# Substitutions in an antibody Fv against an Actinomycetota glutaredoxin family protein

The surface this antibody covers combines a helix, neighbouring strands and nearby loops, and it mixes aromatic and aliphatic side chains with charged ones. It belongs to a glutaredoxin family protein from Actinomycetota. All structures and binding outcomes here come from computation, and none has been measured.

Target sequence: MDVVDDVVDTREPEIVMYGADWCGDCLRAKSFLNERDIAFAYVDLVAHPEFMAAVMDRNQGARRIPVIVFPDGSHLTEPSNIDLAAKLDEMADAPGSP

Starting Fv: VH: EVQLEESGPELVKPGASVKISCKASGYSFTDAVFNWLRQKPGQGLEWIGWVFDDMTKYNEKFKDKATLTADTSSSIVYMHLSSLTSDDNAVYFCTRQYELGGLGYWGEGTLLTVSS VL: DILMTQTPLSLPVSLGDQASISCRSSQSLYDQTGLTFLEWYLQKPGQSPTLLIYKVSNRASGVPDRFSGSGSGTDFTLKISRVEAEDLGVYYCFQHTFSPSTFGAGTKLEVK

Here is the predicted structure of the unmutated complex.
Amino acid sequence: MDVVDDVVDTREPEIVMYGADWCGDCLRAKSFLNERDIAFAYVDLVAHPEFMAAVMDRNQGARRIPVIVFPDGSHLTEPSNIDLAAKLDEMADAPGSP
Amino acid sequence: EVQLEESGPELVKPGASVKISCKASGYSFTDAVFNWLRQKPGQGLEWIGWVFDDMTKYNEKFKDKATLTADTSSSIVYMHLSSLTSDDNAVYFCTRQYELGGLGYWGEGTLLTVSS
Amino acid sequence: DILMTQTPLSLPVSLGDQASISCRSSQSLYDQTGLTFLEWYLQKPGQSPTLLIYKVSNRASGVPDRFSGSGSGTDFTLKISRVEAEDLGVYYCFQHTFSPSTFGAGTKLEVK
């Protein structure tokens, strides 16, 4: 069955991950979120090196990836799956939190 | 609020070089991406390139004309334009990029006039 | 280089009208990671451009809700539901999904 994807779902996910496909931690974090059906926008730093600024801004100038930004404006840098799970659980329990 | 202050208008002779500055103020942000653009009289906008810390990206059209640098400690970025001709007559804008979005903060523009 | 074609180049309106401006790219702006960096800017005479819309449909801070962006792939639209005098000027679309980043030629929104 051919899927004709003339219209990409452009709804903006509330979670944003900055990463690169050469980065093993980035691939692991992507897999973790996908396995849990968590929607996120993926910013590919190879295609868009200018967005490394957003990574460095959150890490006192360090180019550490992945960086995952959550709807409340907080972020995790190079998180483990345990760190990710804890953050997602915290967000699921927060009443009315943006 | 972030404001971008560009250096004032420049009147130069053909063959000269010029260095245009763009100082960010109001909120110190040492790891910001700055884009430079050009607008010739009565024409549209052209992207020259961006600078971020020690990284740059140039439109191939401008790689031999423009050199972008940043002084992150002072929140000033610079554009050096070389071998000027009347084809370089334009207003030059610096802009600061939103994180994932567009060019959210704009300088007033620097008018460059290369006299014949 | 990606060519951005805007239509119309001049759009005369009466205040209060709806306005629609089209921007078409020479190739799809769909990044394979799901993001499209397509923006709209307004430049009023003698002023610097200001950002209206980023990532196709997101309004920048302070932009009134009468402005909306839409589209995907190669076809993008800026709509103004009720044109006000402060909306007059030249509108540009801009893509930075692929380098070099490129602008459309502009659409002048002006009173009939």

Antibody residues carry HC for the heavy chain or LC for the light chain, and unprefixed residues are the target's. Numbering runs sequentially along each chain.

Initially, the heavy chain lies along the helix from P49 to R58 and reaches strand residues V16, Y18 and V43. The light chain meets E12, A41, Y42, H48 and F51. Each variant is compared with the parent sequence, the best design up to that point.

## HC M55Q

HC M55, in CDR-H2, rests against P49. With glutamine there, the variant ranks lower and is dropped.

No reliable pose emerges, so the new contacts are unknown. Glutamine is about as long as methionine, but its polar amide is probably a poorer partner for the nonpolar proline ring.

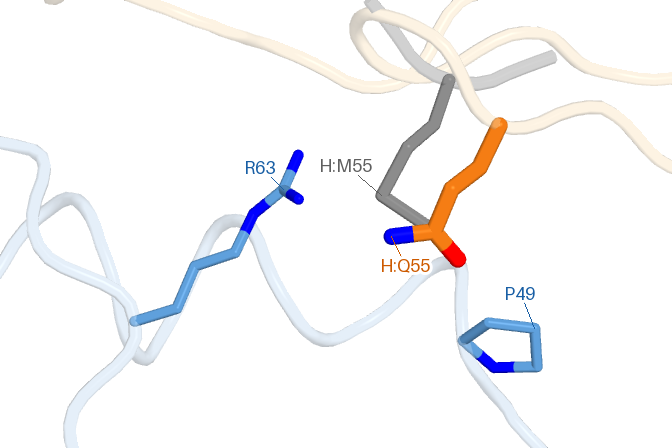
HC M55Q near P49 and R63, with the old side chain gray, the new one orange and target residues blue. Throughout, dashed lines are the polar contacts of just the one model drawn; a bond that most other predictions lack is treated as absent in the text.

## HC D31I

HC D31, in CDR-H1, only grazes A53, M56, D57 and G61. Isoleucine is predicted to be advantageous and enters the parent sequence.

It packs against A53, M56 and D57, with a backbone hydrogen bond to D57, while HC F52 gains contact with E50. The likely benefit is twofold: nonpolar helix surface is covered, and a negative charge beside D57 disappears.

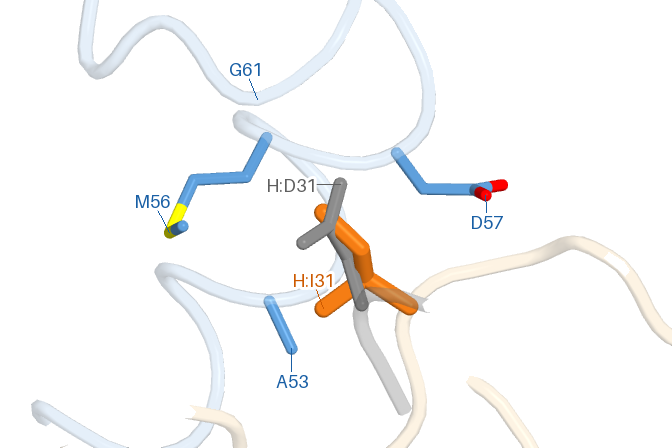
HC D31I with A53, M56, D57 and G61.

## HC I31W/F52H and LC D31H

HC I31 holds the contacts just described, HC F52 lies on E50, M52, A53 and M56, and LC D31 brushes H48. The combination ranks far worse, so the parent sequence stands.

The model cannot place this variant with confidence. Tryptophan may crowd the helix, and histidine may be too polar for the methionine patch, but no substitution can be blamed individually.

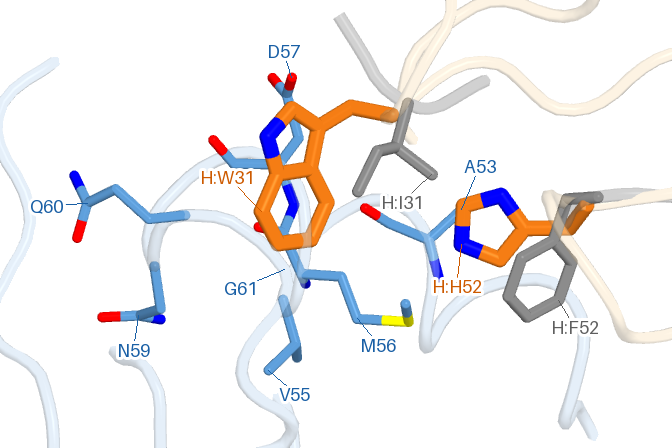
HC I31W/F52H laid onto the parent sequence's pose, with target residues including A53, M56 and D57.

## LC G34L

LC G34, in CDR-L1, has no stable contact with the target. Leucine is expected to enhance affinity and is carried forward.

The new side chain only skims Y42, and LC T33 loses its packing on that residue, so the contacts do not explain the gain. Replacing glycine might restrict the loop's flexibility, though that is conjecture.

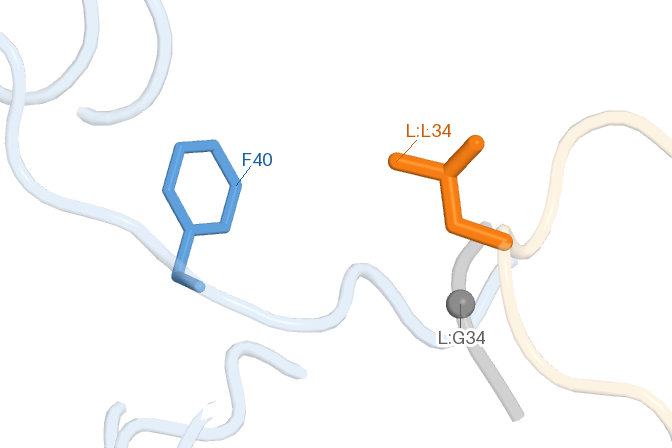
LC G34L near F40.

## HC W50T/Q97L/L100A

HC W50 covers P49 and E50, HC Q97 lightly touches E50 and F51, and HC L100 sits on V16 and Y18. This variant ranks much lower and is discarded.

It yields no dependable pose. Shrinking both the tryptophan and the leucine plausibly strips nonpolar cover from the helix and strands at once, although the individual effects cannot be separated.

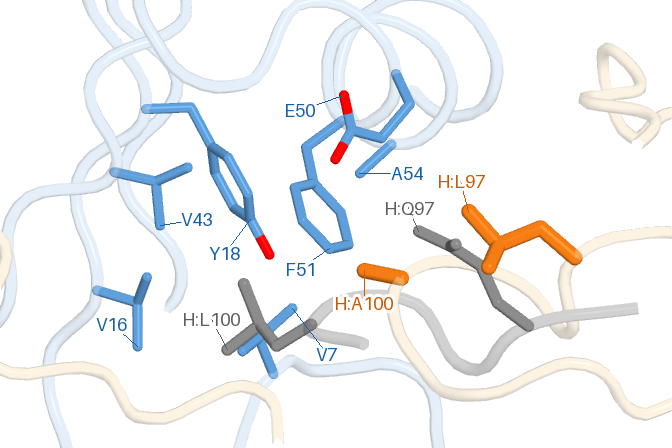
HC Q97L/L100A with target residues including V16, Y18, E50 and F51.

## LC H96F

LC H96, in CDR-L3, makes glancing contact with H48, E50 and F51. The substitution is predicted to be damaging and is not kept.

Phenylalanine does pack against F51, so an added aromatic contact is no guarantee of progress. Histidine's polar ring may be better suited to the neighbourhood of H48 and E50.

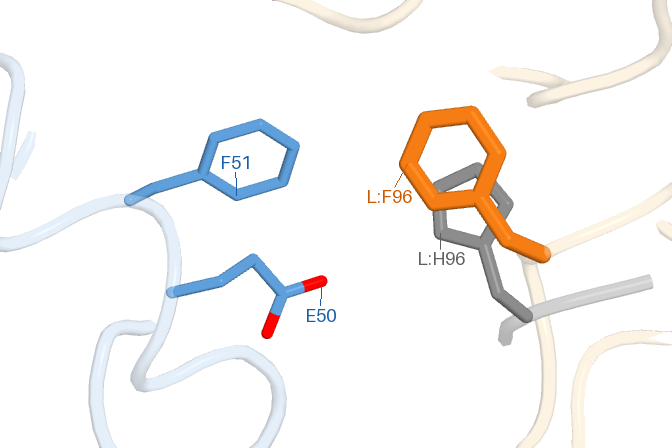
LC H96F beside E50 and F51.

## HC W50R

Here the CDR-H2 tryptophan over P49 and E50 is changed alone. Arginine ranks far worse, leaving the parent sequence as it was.

No trustworthy pose is found. A positive charge looks attractive beside E50, but a flexible arginine probably cannot replace the broad, rigid indole surface.

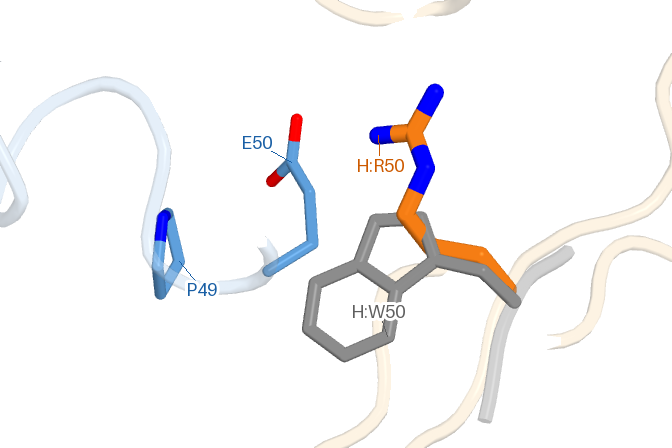
HC W50R beside P49 and E50.

## HC F52M/Y98K/G101V

HC F52 packs on E50, M52, A53 and M56. In CDR-H3, HC Y98 makes no lasting contact and HC G101 just reaches F51. Together the substitutions rank higher, and all three join the parent sequence.

HC M52 keeps the packing on target M52, A53 and M56, while HC K98 and HC V101 have no consistent target contact. Elsewhere, HC M55 regains P49, HC L100 regains V43, and HC Q97 settles against F51. The loops may be seating better as a whole, and the credit belongs to the set.

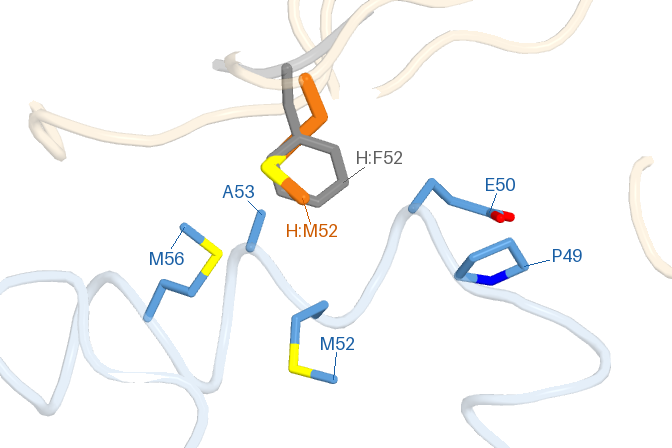
HC F52M with target P49, E50, M52, A53 and M56.

## LC D31S

LC D31 sits at the fringe of H48. Serine leaves the ranking about the same and is not adopted.

It makes no persistent contact, although LC T33 gains a backbone-to-backbone hydrogen bond with Y42. The aspartate's charge appears to contribute little.

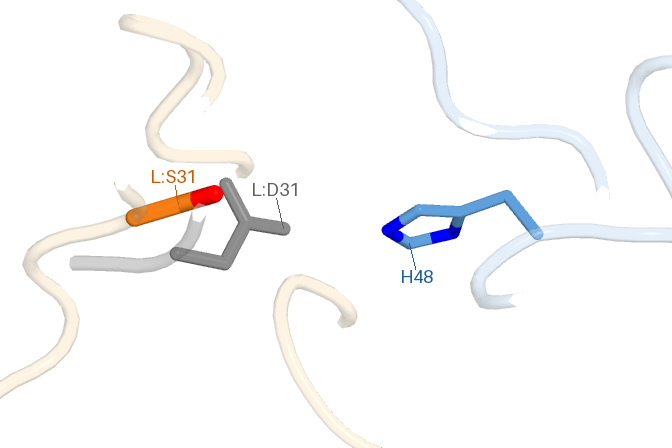
LC D31S near H48.

## HC A32W/D54L/E99M

HC A32 grazes A53, and HC D54 forms a salt bridge with R63. HC E99 bridges to R58, hydrogen-bonds to Y18 and packs on Y18 and A54. The trio is predicted to be severely damaging and is set aside.

The pose is too uncertain to read. Nonpolar replacements cannot pair with the target's arginines, and tryptophan may not fit where alanine did. Any of these could contribute.

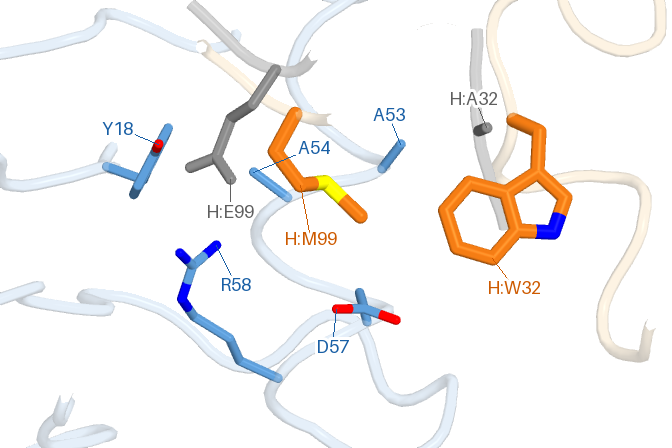
HC A32W/E99M with Y18, A53, A54, D57 and R58.

## LC H96F on the updated parent sequence

LC H96 now lightly contacts H48 and F51. In this background, phenylalanine ranks far lower and is again rejected.

It packs on F51, but the pose shifts: HC M52 loses M56, HC M55 loses P49, and HC E99 loses A54. The larger, nonpolar ring seems to win its local contact at the expense of the heavy chain's fit along the helix.

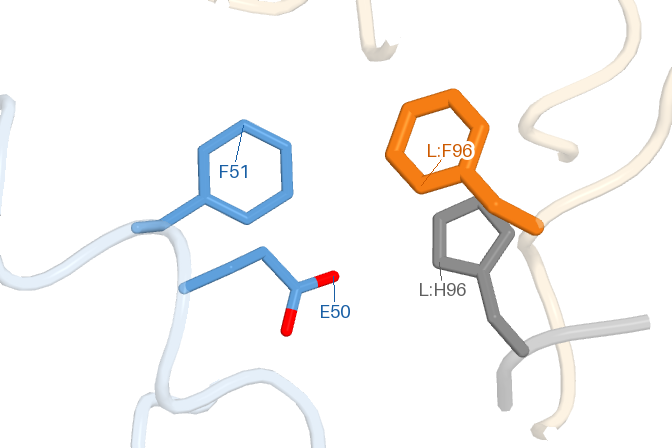
LC H96F in the updated background, with E50 and F51.

## LC F37L

LC F37, in CDR-L1, lies against both H48 and F51. Leucine is expected to reduce affinity, so phenylalanine stays.

The smaller side chain retains only F51, and HC Q97 loses its own packing there. A flat aromatic ring is probably needed to span the two target residues.

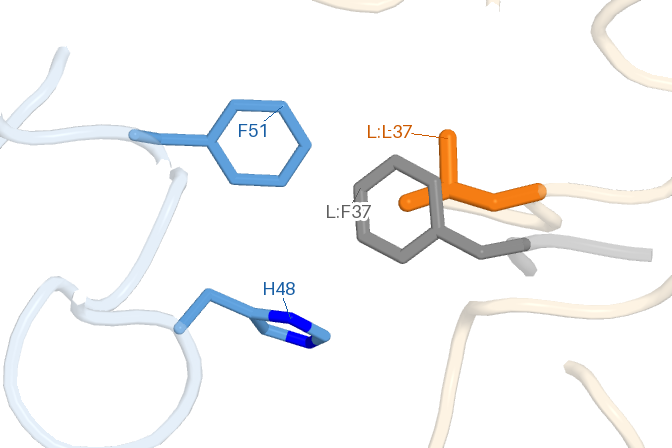
LC F37L with H48 and F51.

## HC Q97R

HC Q97 rests on F51. Arginine is predicted to be tolerated, with no clear gain, and the parent sequence keeps glutamine.

Arginine also packs on F51, while LC H96 gains packing there and a hydrogen bond to E50. Either long polar side chain can apparently serve, and the extra contacts do not translate into a higher rank.

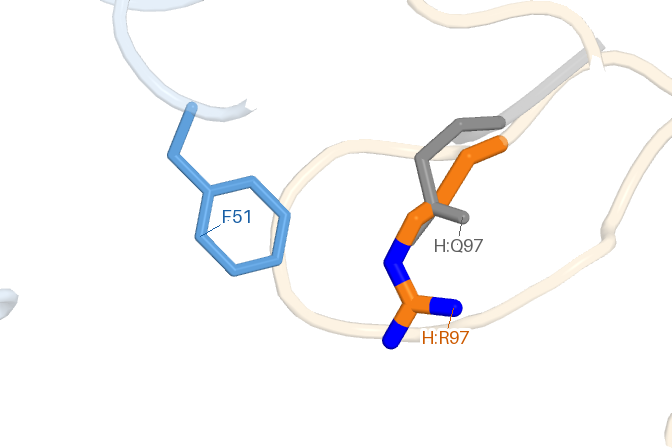
HC Q97R against F51.

## HC W50R on the updated parent sequence

HC W50 still covers P49 and E50, now with methionine at HC position 52. The arginine variant ranks much worse and goes no further.

This time there is a pose to inspect. Arginine packs on E50 and forms a salt bridge with it, but lets go of P49. HC M52 loses target M52 and M56, and HC D54 loses its bridge to R63. The tryptophan probably supports the seating of CDR-H2 in a way that the new ion pair cannot.

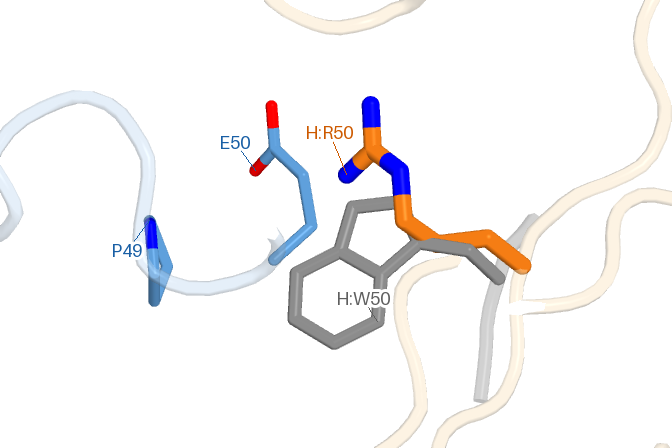
HC W50R in the updated background, with P49 and E50.

## LC Y30L

LC Y30, in CDR-L1, has no regular contact with the target. The leucine variant ranks level with the parent sequence, which is retained.

Leucine makes no such contact either, consistent with a position outside the interface.

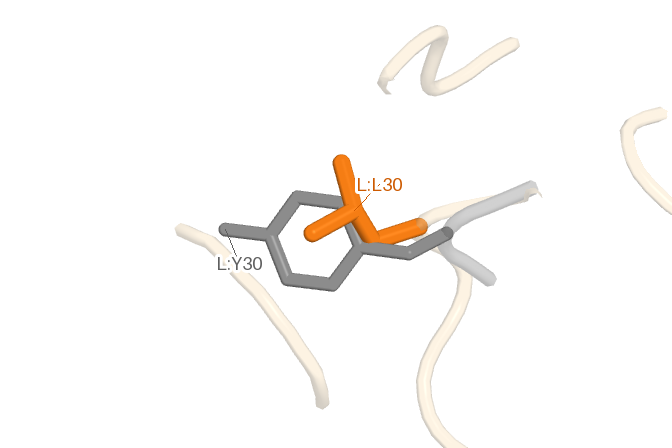
LC Y30L, with no target residue close enough to draw.

## LC S57V

LC S57, in CDR-L2, only just reaches T10. Valine makes little difference to the ranking and is left out.

It packs against T10, but a small contact with a loop at the edge of the site seems to be worth little.

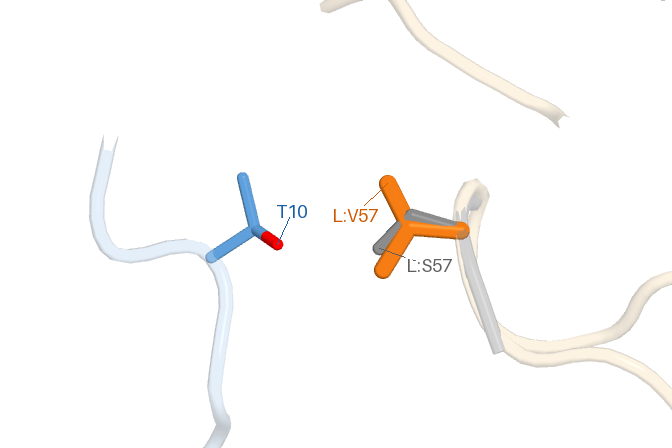
LC S57V beside T10.

## The final design

The best design carries HC D31I/F52M/Y98K/G101V and LC G34L. It ranks far better than the starting Fv, and its interface is predicted with moderate confidence.

Final Fv: VH: EVQLEESGPELVKPGASVKISCKASGYSFTIAVFNWLRQKPGQGLEWIGWVMDDMTKYNEKFKDKATLTADTSSSIVYMHLSSLTSDDNAVYFCTRQKELVGLGYWGEGTLLTVSS VL: DILMTQTPLSLPVSLGDQASISCRSSQSLYDQTLLTFLEWYLQKPGQSPTLLIYKVSNRASGVPDRFSGSGSGTDFTLKISRVEAEDLGVYYCFQHTFSPSTFGAGTKLEVK

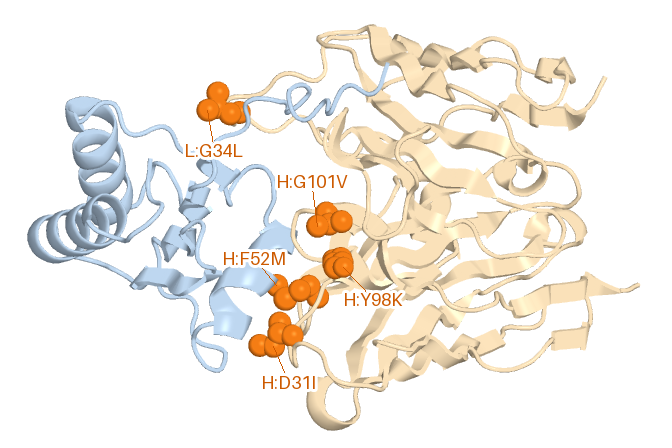
The whole final complex, with the target pale blue, the binder pale orange and side chains that differ from the start as orange spheres.

## What this target wants from a binder

The predictions favor nonpolar cover along the helix: tryptophan at HC 50 over P49 and E50, methionine at HC 55 on P49, and isoleucine at HC 31 on A53 and M56. Methionine at HC 52 fits the same patch, though it arrived with other changes. Around H48 and F51, they favor an aromatic ring at LC 37, histidine over phenylalanine at LC 96, and glutamine or arginine at HC 97. Leucine is preferred to glycine at LC 34, for unclear reasons.

The modelled interface also keeps HC L100 on V16, Y18, V43 and F51, and pairs HC E99 with R58 and Y18, HC D54 with R63, and LC K55 with E12. None of these was changed alone, so their individual importance is inferred.

The predictions argue against placing acid at HC 31 beside D57, making the side chains over P49 polar or charged, and shrinking the ring that spans H48 and F51. Changes at LC 30, LC 31 and LC 57 offered little alone. A new contact is best judged by what happens to the existing ones around it.